The target is a flavin reductase like domain-containing protein: MSQSEDQVVQSALGLFPSGLYLMTAAFDDQRGGMLVHSVQCCGTDPALLCIAARKGHQIDPLIRDSRSFALGVLGSGDRLIERRFRGKDAAPSNHAAVGDDDPFDAIETTSLVTGSPMIPRCKIWFDCEVMRRVDLEAELELFVGLVVGVLHDGQRVKIDPITDSLG

The starting binder is a nanobody: QVQLQESGGGLVQPGGSLRLSCAASGFEFSNFSMYWVRQAPEKGLEWVSTINMNGSNKYYKDSVKGRFTVSRDNAKNTLYLQMNSLKPEDAAQYYCAALGFDGDKLKKYRGQGTQVTVSS

Predicted starting complex, target first:
């Protein structure tokens, strides 16, 4: 493939709409977070999210061992939070994102159902159990998360996906 | 064929203990989150406890926290609920339930229930 043709393909892939989200997890007194860009609501009853995330991030063992995560929606007012979680590739400083320094240090956090950390300054958080994890044999993997809680503008909602459909 | 079979219910005095079991078959147990729900007479279903697929997360209704313990043994395809310090309010039919992907489809499975009676 020519360099020009490869640039066309990469440019076209970059046109998919994306957002900015913070995926967090905690296990055994450790916690971490990773920025993700591709999130889709893939069900509403029960509430399901699909997330495309890079493999090999330091959060991976936390999600694997807890089988849970939280997902925060980052807005324009959350630049400082975004900078905290860009990871090694985005920060030529001496700081590591997970494992060496706690990126949540000096940031107010809370939890709802799974114990995954949430930053209440971000208006919207989804608390999820991992229902499925699909390894694409490439740079990304897919998660299907069952939403078991929502933090929205200070409202804390716990969702029981098993009894709500029974009436 | 999918089966969830609860056992271990019975009559107990207030302050007593019971251990419920739920034997599962016909699906990959380790791919399902497991739940205990209960229903008292003339009331709707009430969530009691959840345990995730590998047992790393356990959740409880506030009124049972500290008294009930959920656990699972994926090698035996069995879910458990240890109920201590039982109260009259805990009397109900207790159901085992499962939620997860069975192949490509998200499925819910439920058992027939076991009766827990708490009498003074």
């Amino acid at each position: 493939m020519s360099q020009s043709e490869d640039q066309v393909v990469q440019s076209a892939l970059g046109l998919f709409p994306s957002g900015l989200y913070l995926m967090t997890a905690a296990f055994d007194d450790q916690r971490g977070g990773m920025l993700v860009h591709s999130v889709q609501c893939c069900g509403t009853d029960p509430a399901l999210l699909c997330i495309a995330a890079r493999k090999g991030h330091q959060i991976d063992p936390l999600i694997r061992d807890s089988r849970s995560f939280a997902l925060g929606v980052l807005g324009s007012g959350d630049r400082l939070i975004e900078r905290r979680f860009r990871g090694k590739d985005a920060a030529p400083s001496n700081h590591a994102a997970v494992g060496d320094d706690d990126p949540f240090d000096a940031i107010e956090t809370t939890s709802l159902v799974t114990g995954s950390p949430m930053i209440p300054r971000c208006k919207i958080w989804f608390d999820c159990e991992v229902m499925r994890r699909v390894d694409l044999e490439a740079e990304l993997e897919l998660f299907v998360g069952l939403v078991v809680g929502v933090l929205h503008d200070g409202q804390r909602v716990k969702i029981d996906p098993i009894t709500d459909s029974l009436g | 064929q999918v089966q969830l079979q609860e056992s271990g219910g019975g009559l107990v005095q207030p302050g007593g203990s019971l251990r419920l079991s739920c034997a599962a078959s016909g699906f990959e147990f380790s791919n399902f989150s497991m739940y205990w729900v209960r229903q008292a007479p003339e009331k709707g279903l009430e969530w009691v406890s959840t345990i995730n697929m590998n047992g790393s997360n356990k959740y409880y209704k506030d009124s049972v926290k500290g008294r009930f313990t959920v656990s699972r043994d994926n090698a035996k395809n069995t879910l458990y609920l240890q109920m201590n310090s039982l109260k009259p309010e805990d009397a109900a039919q207790y159901y085992c339930a499962a939620l997860g992907f069975d192949g490509d489809k998200l499925k819910k499975y439920r058992g027939q229930g076991t009766q827990v009676t708490v009498s003074s």

The site spans target strands carrying Glu129, Met131, Arg132 and Leu146, an edge formed by Asp65 to Ser68, a loop with Val113 and Thr114, and a mostly helical stretch from Asp160 to Leu166. The nanobody meets it with all three binding loops (CDR1 to CDR3) and part of its framework. Mutations are always in the binder, and numbering runs sequentially along each chain, not by an antibody scheme. Every structure and outcome here is a computed view of the interface, not a laboratory measurement.

## Design 1

Binder Asn57, in CDR2, hydrogen-bonds to target Ser68 and the backbone of Ser66. You need a binder at least as good as the starting one: does N57L clear that bar?

Yes, it is predicted to surpass it, and becomes the running best. Leu57 gives up those bonds to rest against target Thr114, while binder Lys108 gains contact with target Pro46. Nonpolar packing seems to be worth more here than hydrogen bonds that water could also supply.

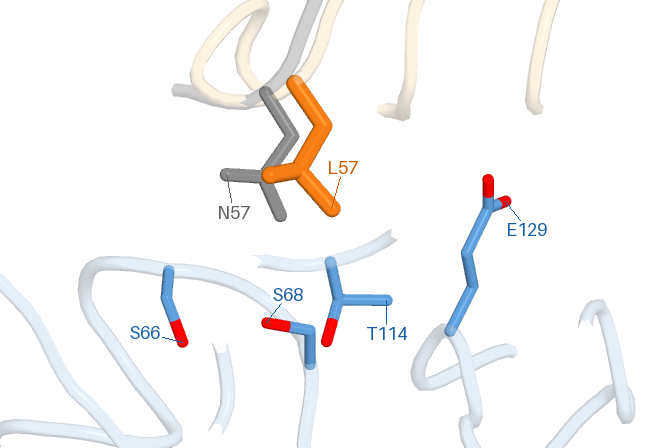
N57L beside target Ser66, Ser68, Thr114 and Glu129, with the old side chain gray, the new one orange and target residues blue. The close-ups each come from a single predicted structure, whose polar contacts are dashed; a bond that most other predictions lack is treated as absent in the text.

## Design 2

Binder Ser33 in CDR1 hydrogen-bonds to target Glu129, Met53 in CDR2 lies against target Arg67 and Met131, and Ala97 in CDR3 touches target Ile162. What would you anticipate from S33R, M53L and A97L together?

An improvement is predicted, and all three carry forward. Arg33 forms a salt bridge with target Glu129 and lies along Met131 and Leu146. Leu53 keeps methionine's partners, and Leu97 additionally reaches target Leu166, though a few contacts elsewhere lapse. Arginine's long stem and charged tip plausibly suit an acid bordered by nonpolar residues, but the credit cannot be divided.

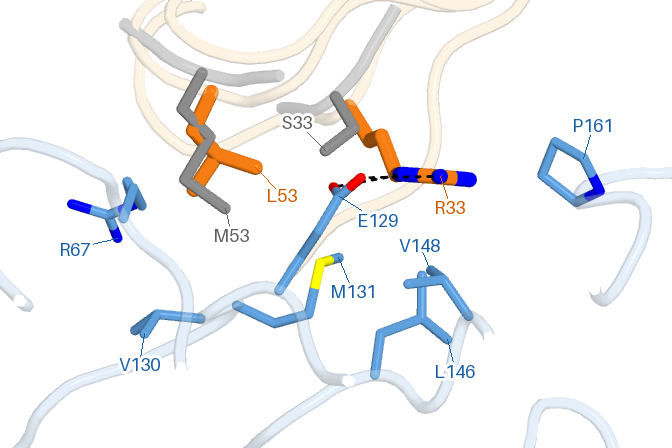
S33R and M53L with target Arg67, Glu129, Met131 and Leu146.

## Design 3

Binder Tyr35 in CDR1 touches target Ile162. In CDR2, Leu57 meets target Thr114 and Glu129, while Tyr59 covers target Val113 and hydrogen-bonds to Glu129. Is the variant with Y35I, L57S and Y59N predicted to be the better binder?

No, it is predicted to be far worse. Ile35 has no lasting contact, and Ser57 and Asn59 only graze the target. The smaller side chains probably cannot span the gap.

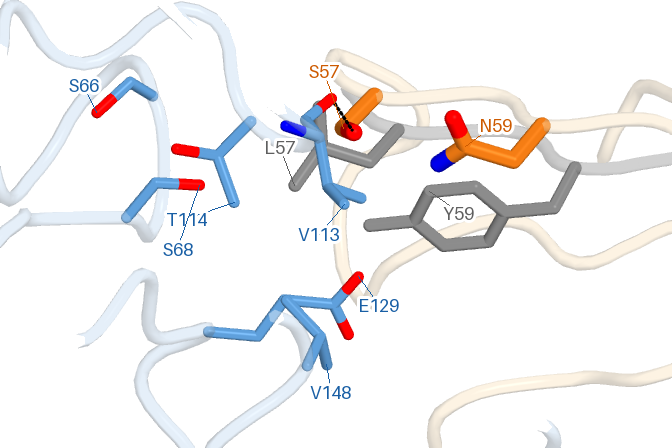
L57S and Y59N with target Val113, Thr114 and Glu129.

## Design 4

Binder Arg33 pairs with target Glu129, Asn52 in CDR2 brushes target Ser66, Arg67 and Glu129, and Phe101 in CDR3 sits on target Met131, Arg132 and Val144. What do R33S, N52L and F101W do to the interaction?

They are predicted to loosen it greatly. No reliable bound arrangement emerges, so contacts cannot explain the result. A lost salt bridge and crowding by the larger residues are both possible.

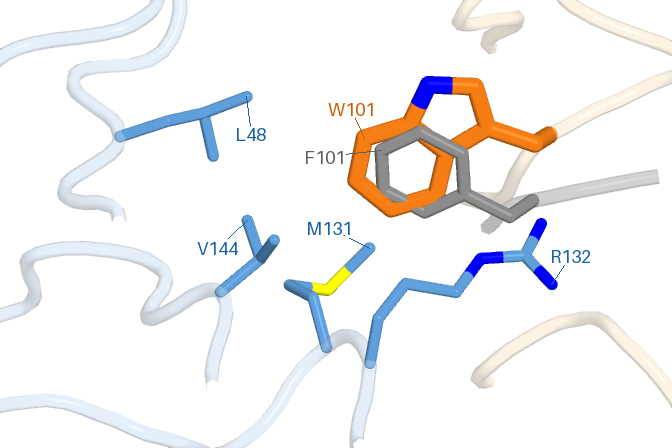
F101W with target Leu48, Met131, Arg132 and Val144.

## Design 5

Binder Asn52 only skims target Ser66, Arg67 and Glu129. With N52Y alone, would the binder hold on more firmly?

No, it is expected to hold far less firmly, and its placement becomes uncertain. A lightly contacting residue can still matter: asparagine may shape CDR2, or occupy a space too tight for a ring.

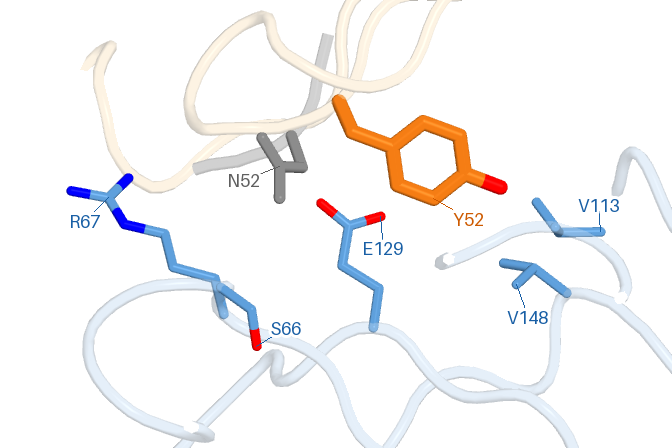
N52Y with target Ser66, Arg67 and Glu129.

## Design 6

Binder Arg33 spans target Glu129, Met131 and Leu146, Leu57 meets target Thr114 and Glu129, and Gly100 in CDR3 grazes target Met131. Do R33G, L57I and G100V strengthen the hold?

No, predicted binding gets much weaker, with no dependable complex to inspect. Glycine removes the whole arginine side chain, and the two residues that branch near the backbone might strain their loops.

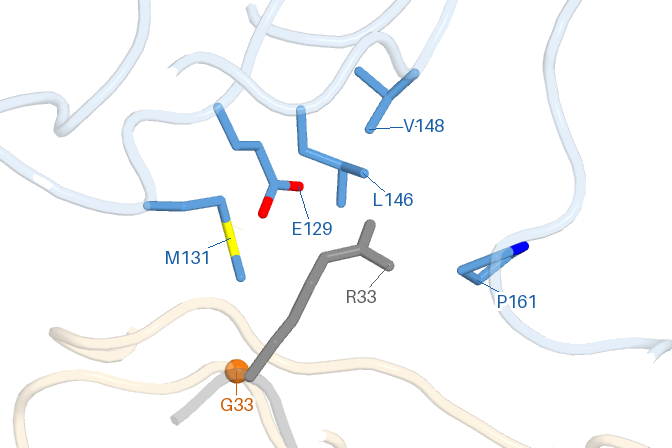
R33G, laid onto the earlier design's pose, with target Glu129, Met131 and Leu146.

## Design 7

Target Glu129 receives a salt bridge from binder Arg33, a light touch from Asn52 and a hydrogen bond from Tyr59. Does a design with R33W, N52H and Y59K at least match the running best?

No, it is predicted to fall far short, and it finds no clear position on the target. Lysine could in principle pair with the glutamate, but apparently cannot make up for replacing these partners together.

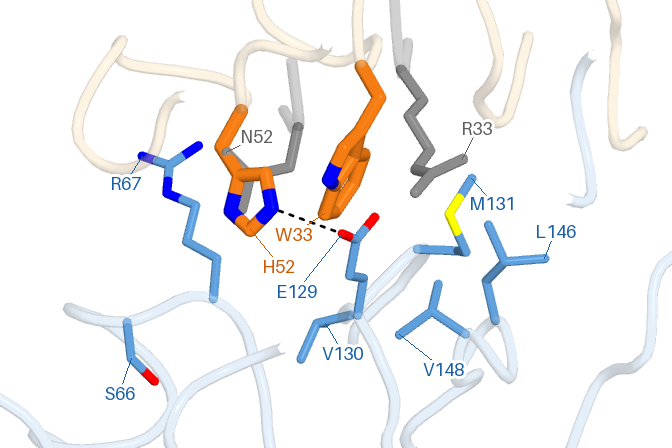
R33W and N52H with target Ser66, Arg67, Glu129 and Met131.

## Design 8

Binder Arg33 bridges to target Glu129, Tyr35 leans on target Ile162, and Gly103 in CDR3 just reaches target Arg132. If you tried R33M, Y35L and G103Y, what would you anticipate?

A steep decline is predicted, leaving the new contacts unresolved. Methionine resembles arginine's stem without its charge, which may be part of the problem, although either other mutation could be responsible.

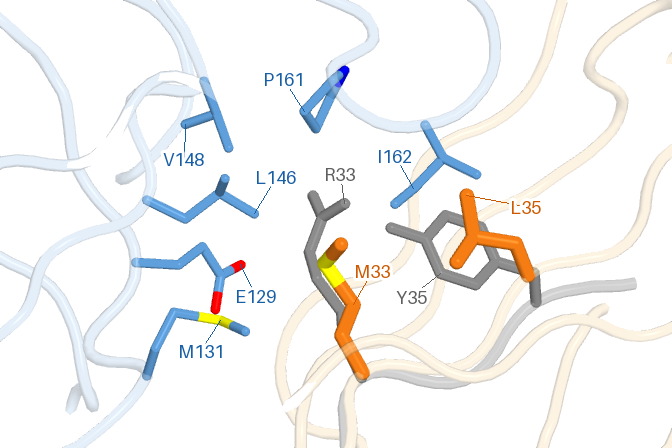
R33M and Y35L with target Glu129, Met131, Pro161 and Ile162.

## Design 9

Besides pairing with target Glu129, binder Arg33 covers the target's nonpolar Met131 and Leu146. Does R33W alone give the better binder?

No, it is predicted to be far worse, with no trustworthy placement. Here position 33 is isolated. A rigid, uncharged ring cannot form the salt bridge and probably fits poorly where a flexible chain lies.

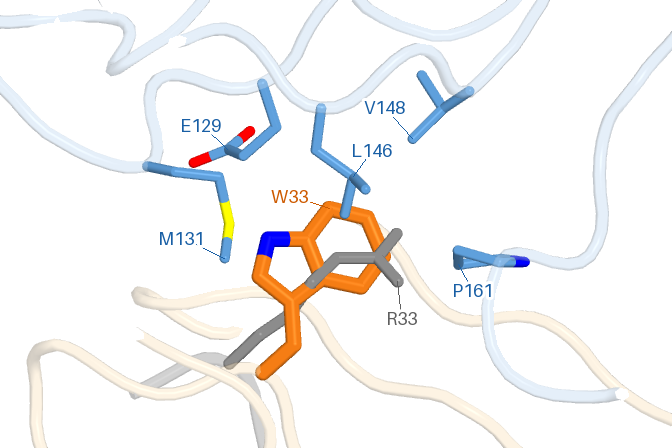
R33W with target Glu129, Met131 and Leu146.

## Design 10

Binder Arg33 lies across target Glu129, Met131 and Leu146. In CDR3, Leu97 touches target Ile162 and Leu166, and Lys108 touches target Ser165. What do R33S, L97A and K108L do to the interaction?

They loosen it in the prediction, though less drastically than R33W. Ser33 keeps only a hydrogen bond to target Glu129, Ala97 touches only target Leu166, and binder Leu53 loses target Arg67 and Met131. Leu108 settles against target Ile162, Ser165 and Leu166, but this seemingly cannot offset the two reversions.

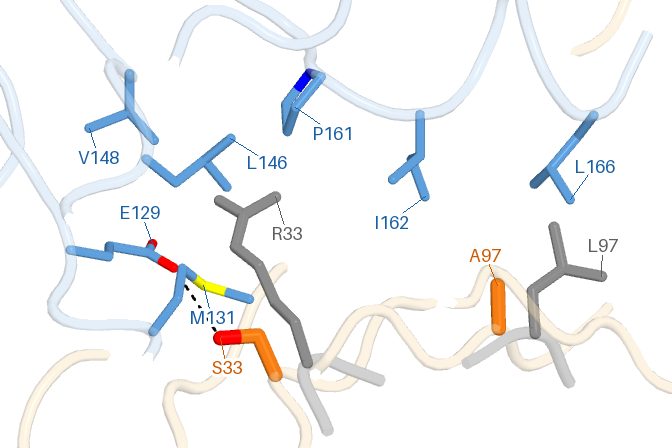
R33S and L97A with target Glu129, Met131, Ile162 and Leu166.

## Design 11

Binder Glu28 in CDR1 and Lys107 in CDR3 make no lasting target contact, while Lys108 rests on target Ser165. With E28T, K107E and K108L, would the binder hold on more firmly?

Yes, it is predicted to hold more firmly, and all three join the running best. Leu108 lies against target Ile162, and binder Tyr35 gains packing and a hydrogen bond with target Asp160. Leucine plausibly suits this nonpolar side of the helix. Thr28 and Glu107 still lack steady contacts, but may contribute indirectly.

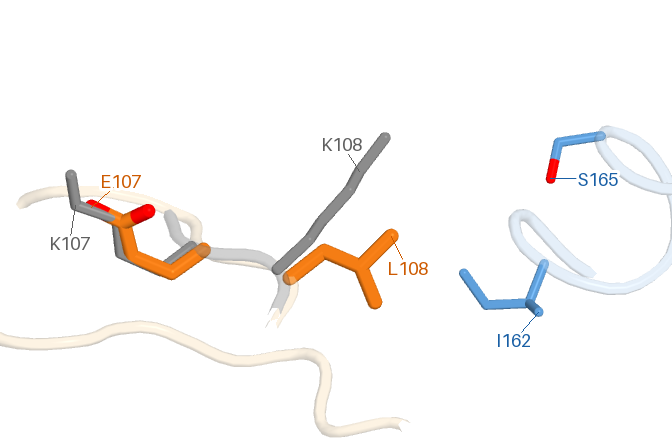
K108L and K107E with target Ile162 and Ser165.

## Design 12

Binder Leu57 sits against target Thr114 and Glu129. Does L57E strengthen the hold?

No, modelled binding gets much weaker. Glu57 retains only target Thr114. Despite some new hydrogen bonds elsewhere, binder Arg33 loses its packing against target Glu129 and Met131, and binder Leu53 also leaves Met131. Repulsion between the two glutamates likely unsettles the patch.

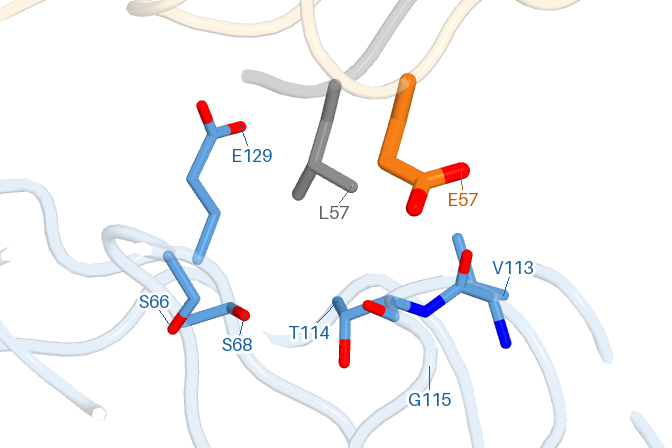
L57E with target Ser68, Val113, Thr114 and Glu129.

## Design 13

In CDR2, Asn52 brushes target Ser66, Arg67 and Glu129, Leu53 covers target Arg67 and Met131, and Leu57 meets target Thr114 and Glu129. With the running best as the bar, does a design with N52R, L53P and L57N clear it?

No, it is predicted to fall far short. Arg52 makes a salt bridge with target Glu129 and hydrogen bonds along Ser66 to Ser68. However, Pro53 hardly reaches the target, Asn57 disengages, and binder Asn54 and Ser56 lose their bonds to the target backbone. The new polar contacts apparently do not repay the disruption to the loop.

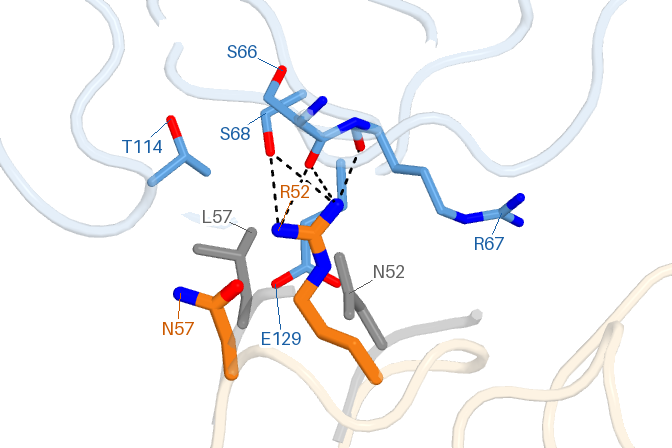
N52R and L57N with target Ser66, Arg67, Ser68, Thr114 and Glu129.

## Design 14

Binder Asn52 grazes target Glu129, Leu57 presses on that residue and target Thr114, and Leu108 touches target Ile162. What would you anticipate from N52D, L57R and L108P?

A large decline is predicted, without a credible complex to explain it. Aspartate might repel target Glu129, arginine might be too long, and proline might distort CDR3.

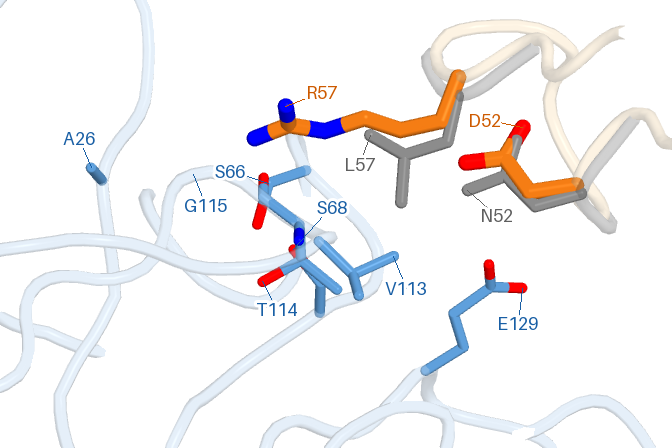
L57R and N52D, laid onto the earlier design's pose, with target Ser66, Ser68, Thr114 and Glu129.

## Design 15

Binder Leu53 covers target Arg67 and Met131, Gly103 skims target Arg132, and Leu108 meets target Ile162. Do L53N, G103R and L108N make the better binder?

No, the result is predicted to be far worse. Both asparagines make only faint contact, and binder Arg33 slips off target Met131. Arg103 hydrogen-bonds to target Arg132 through its own backbone, which needs no arginine side chain. Lost nonpolar packing is a likely cause.

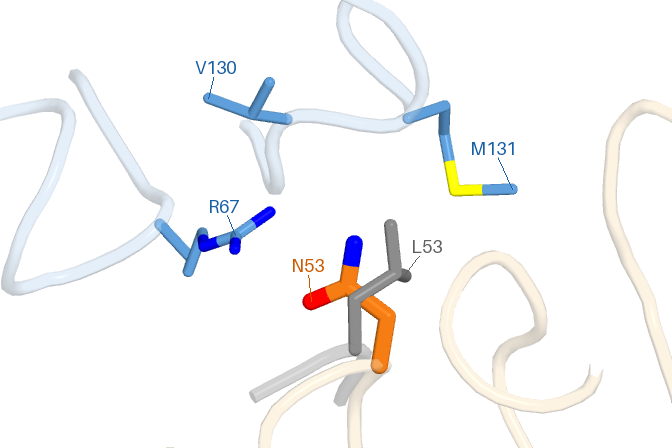
L53N with target Arg67, Val130 and Met131.

## Design 16

Binder Arg33 now forms salt bridges with target Glu129 and Asp160. In CDR2, Asn54 and Ser56 hydrogen-bond to the target backbone at Asp65 and Ser66, respectively. What do R33Y, N54W and S56Y do to the interaction?

They are expected to loosen it severely, and no convincing arrangement remains. Tyrosine cannot replace the salt bridges, and large rings probably keep CDR2 from approaching the target backbone.

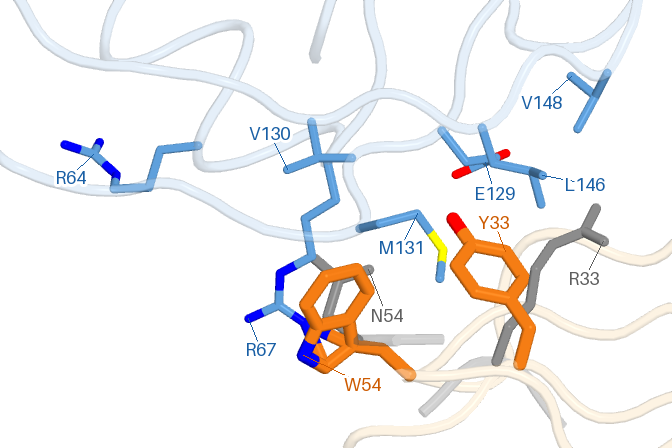
R33Y and N54W with target Arg64, Arg67, Glu129 and Met131.

## Design 17

Binder Asn54 bonds to the backbone of target Asp65 and touches Arg67. In CDR3, Leu99 grazes target Met131 and Pro161, and Phe101 rests on target Met131, Arg132 and Val144. With N54E, L99E and F101W, would the binder hold on more firmly?

No, the computed hold is far less firm, and the contacts cannot be read with confidence. Placing acids near target Asp65 and beside a nonpolar surface may be costly, as may the larger ring.

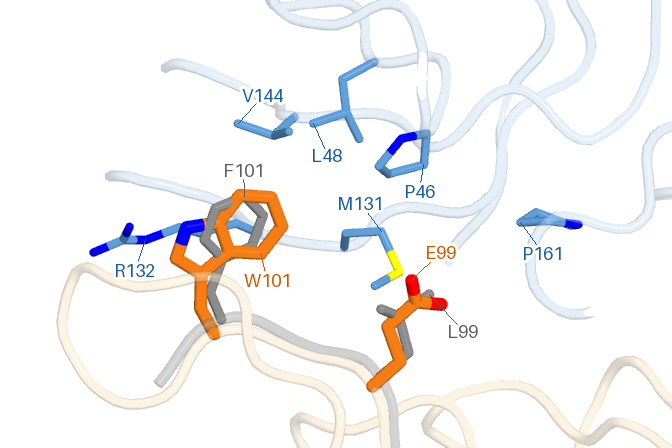
F101W and L99E with target Met131, Arg132, Val144 and Pro161.

## What the target favors

The best overall is design 11, which carries E28T, S33R, M53L, N57L, A97L, K107E and K108L. It is predicted to bind far better than the starting nanobody, with a confidently modelled interface.

Its sequence is: QVQLQESGGGLVQPGGSLRLSCAASGFTFSNFRMYWVRQAPEKGLEWVSTINLNGSLKYYKDSVKGRFTVSRDNAKNTLYLQMNSLKPEDAAQYYCLALGFDGDKLELYRGQGTQVTVSS

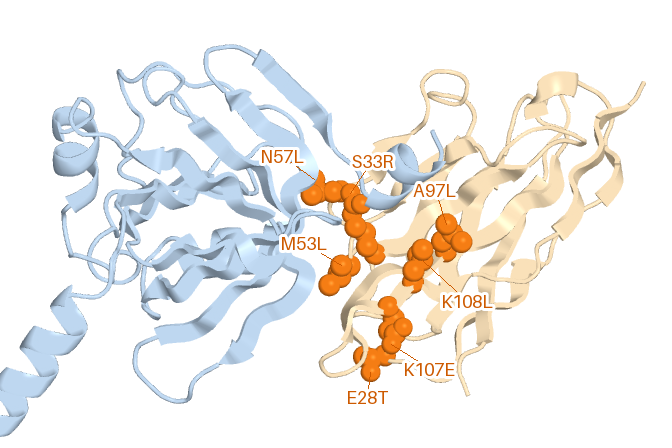
The whole final complex, with the target pale blue, the binder pale orange and side chains that differ from the start as orange spheres.

The predictions favor a binder organized around target Glu129 and Met131. Binder position 33 does best with arginine, which pairs with target Glu129 and Asp160 while covering nonpolar surface. Leucines at binder positions 53 and 57 pack nearby, and Tyr59 adds a hydrogen bond. The compact, polar Asn52, Asn54 and Ser56 appear to keep CDR2 close to the target's edge.

Farther out, the favored binder places Tyr35 and Leu108 against target Ile162, framework Val37, Leu45 and Trp47 along the same helix, and Phe101 and Asp104 beside target Arg132. Support for these choices is less direct, since only positions 33, 52 and 57 are mutated alone.

The predictions argue most clearly against tryptophan at 33, tyrosine at 52 and glutamate at 57. Combined mutations also caution against shrinking the contacting tyrosines, making the interface leucines polar, or crowding CDR2 with large rings.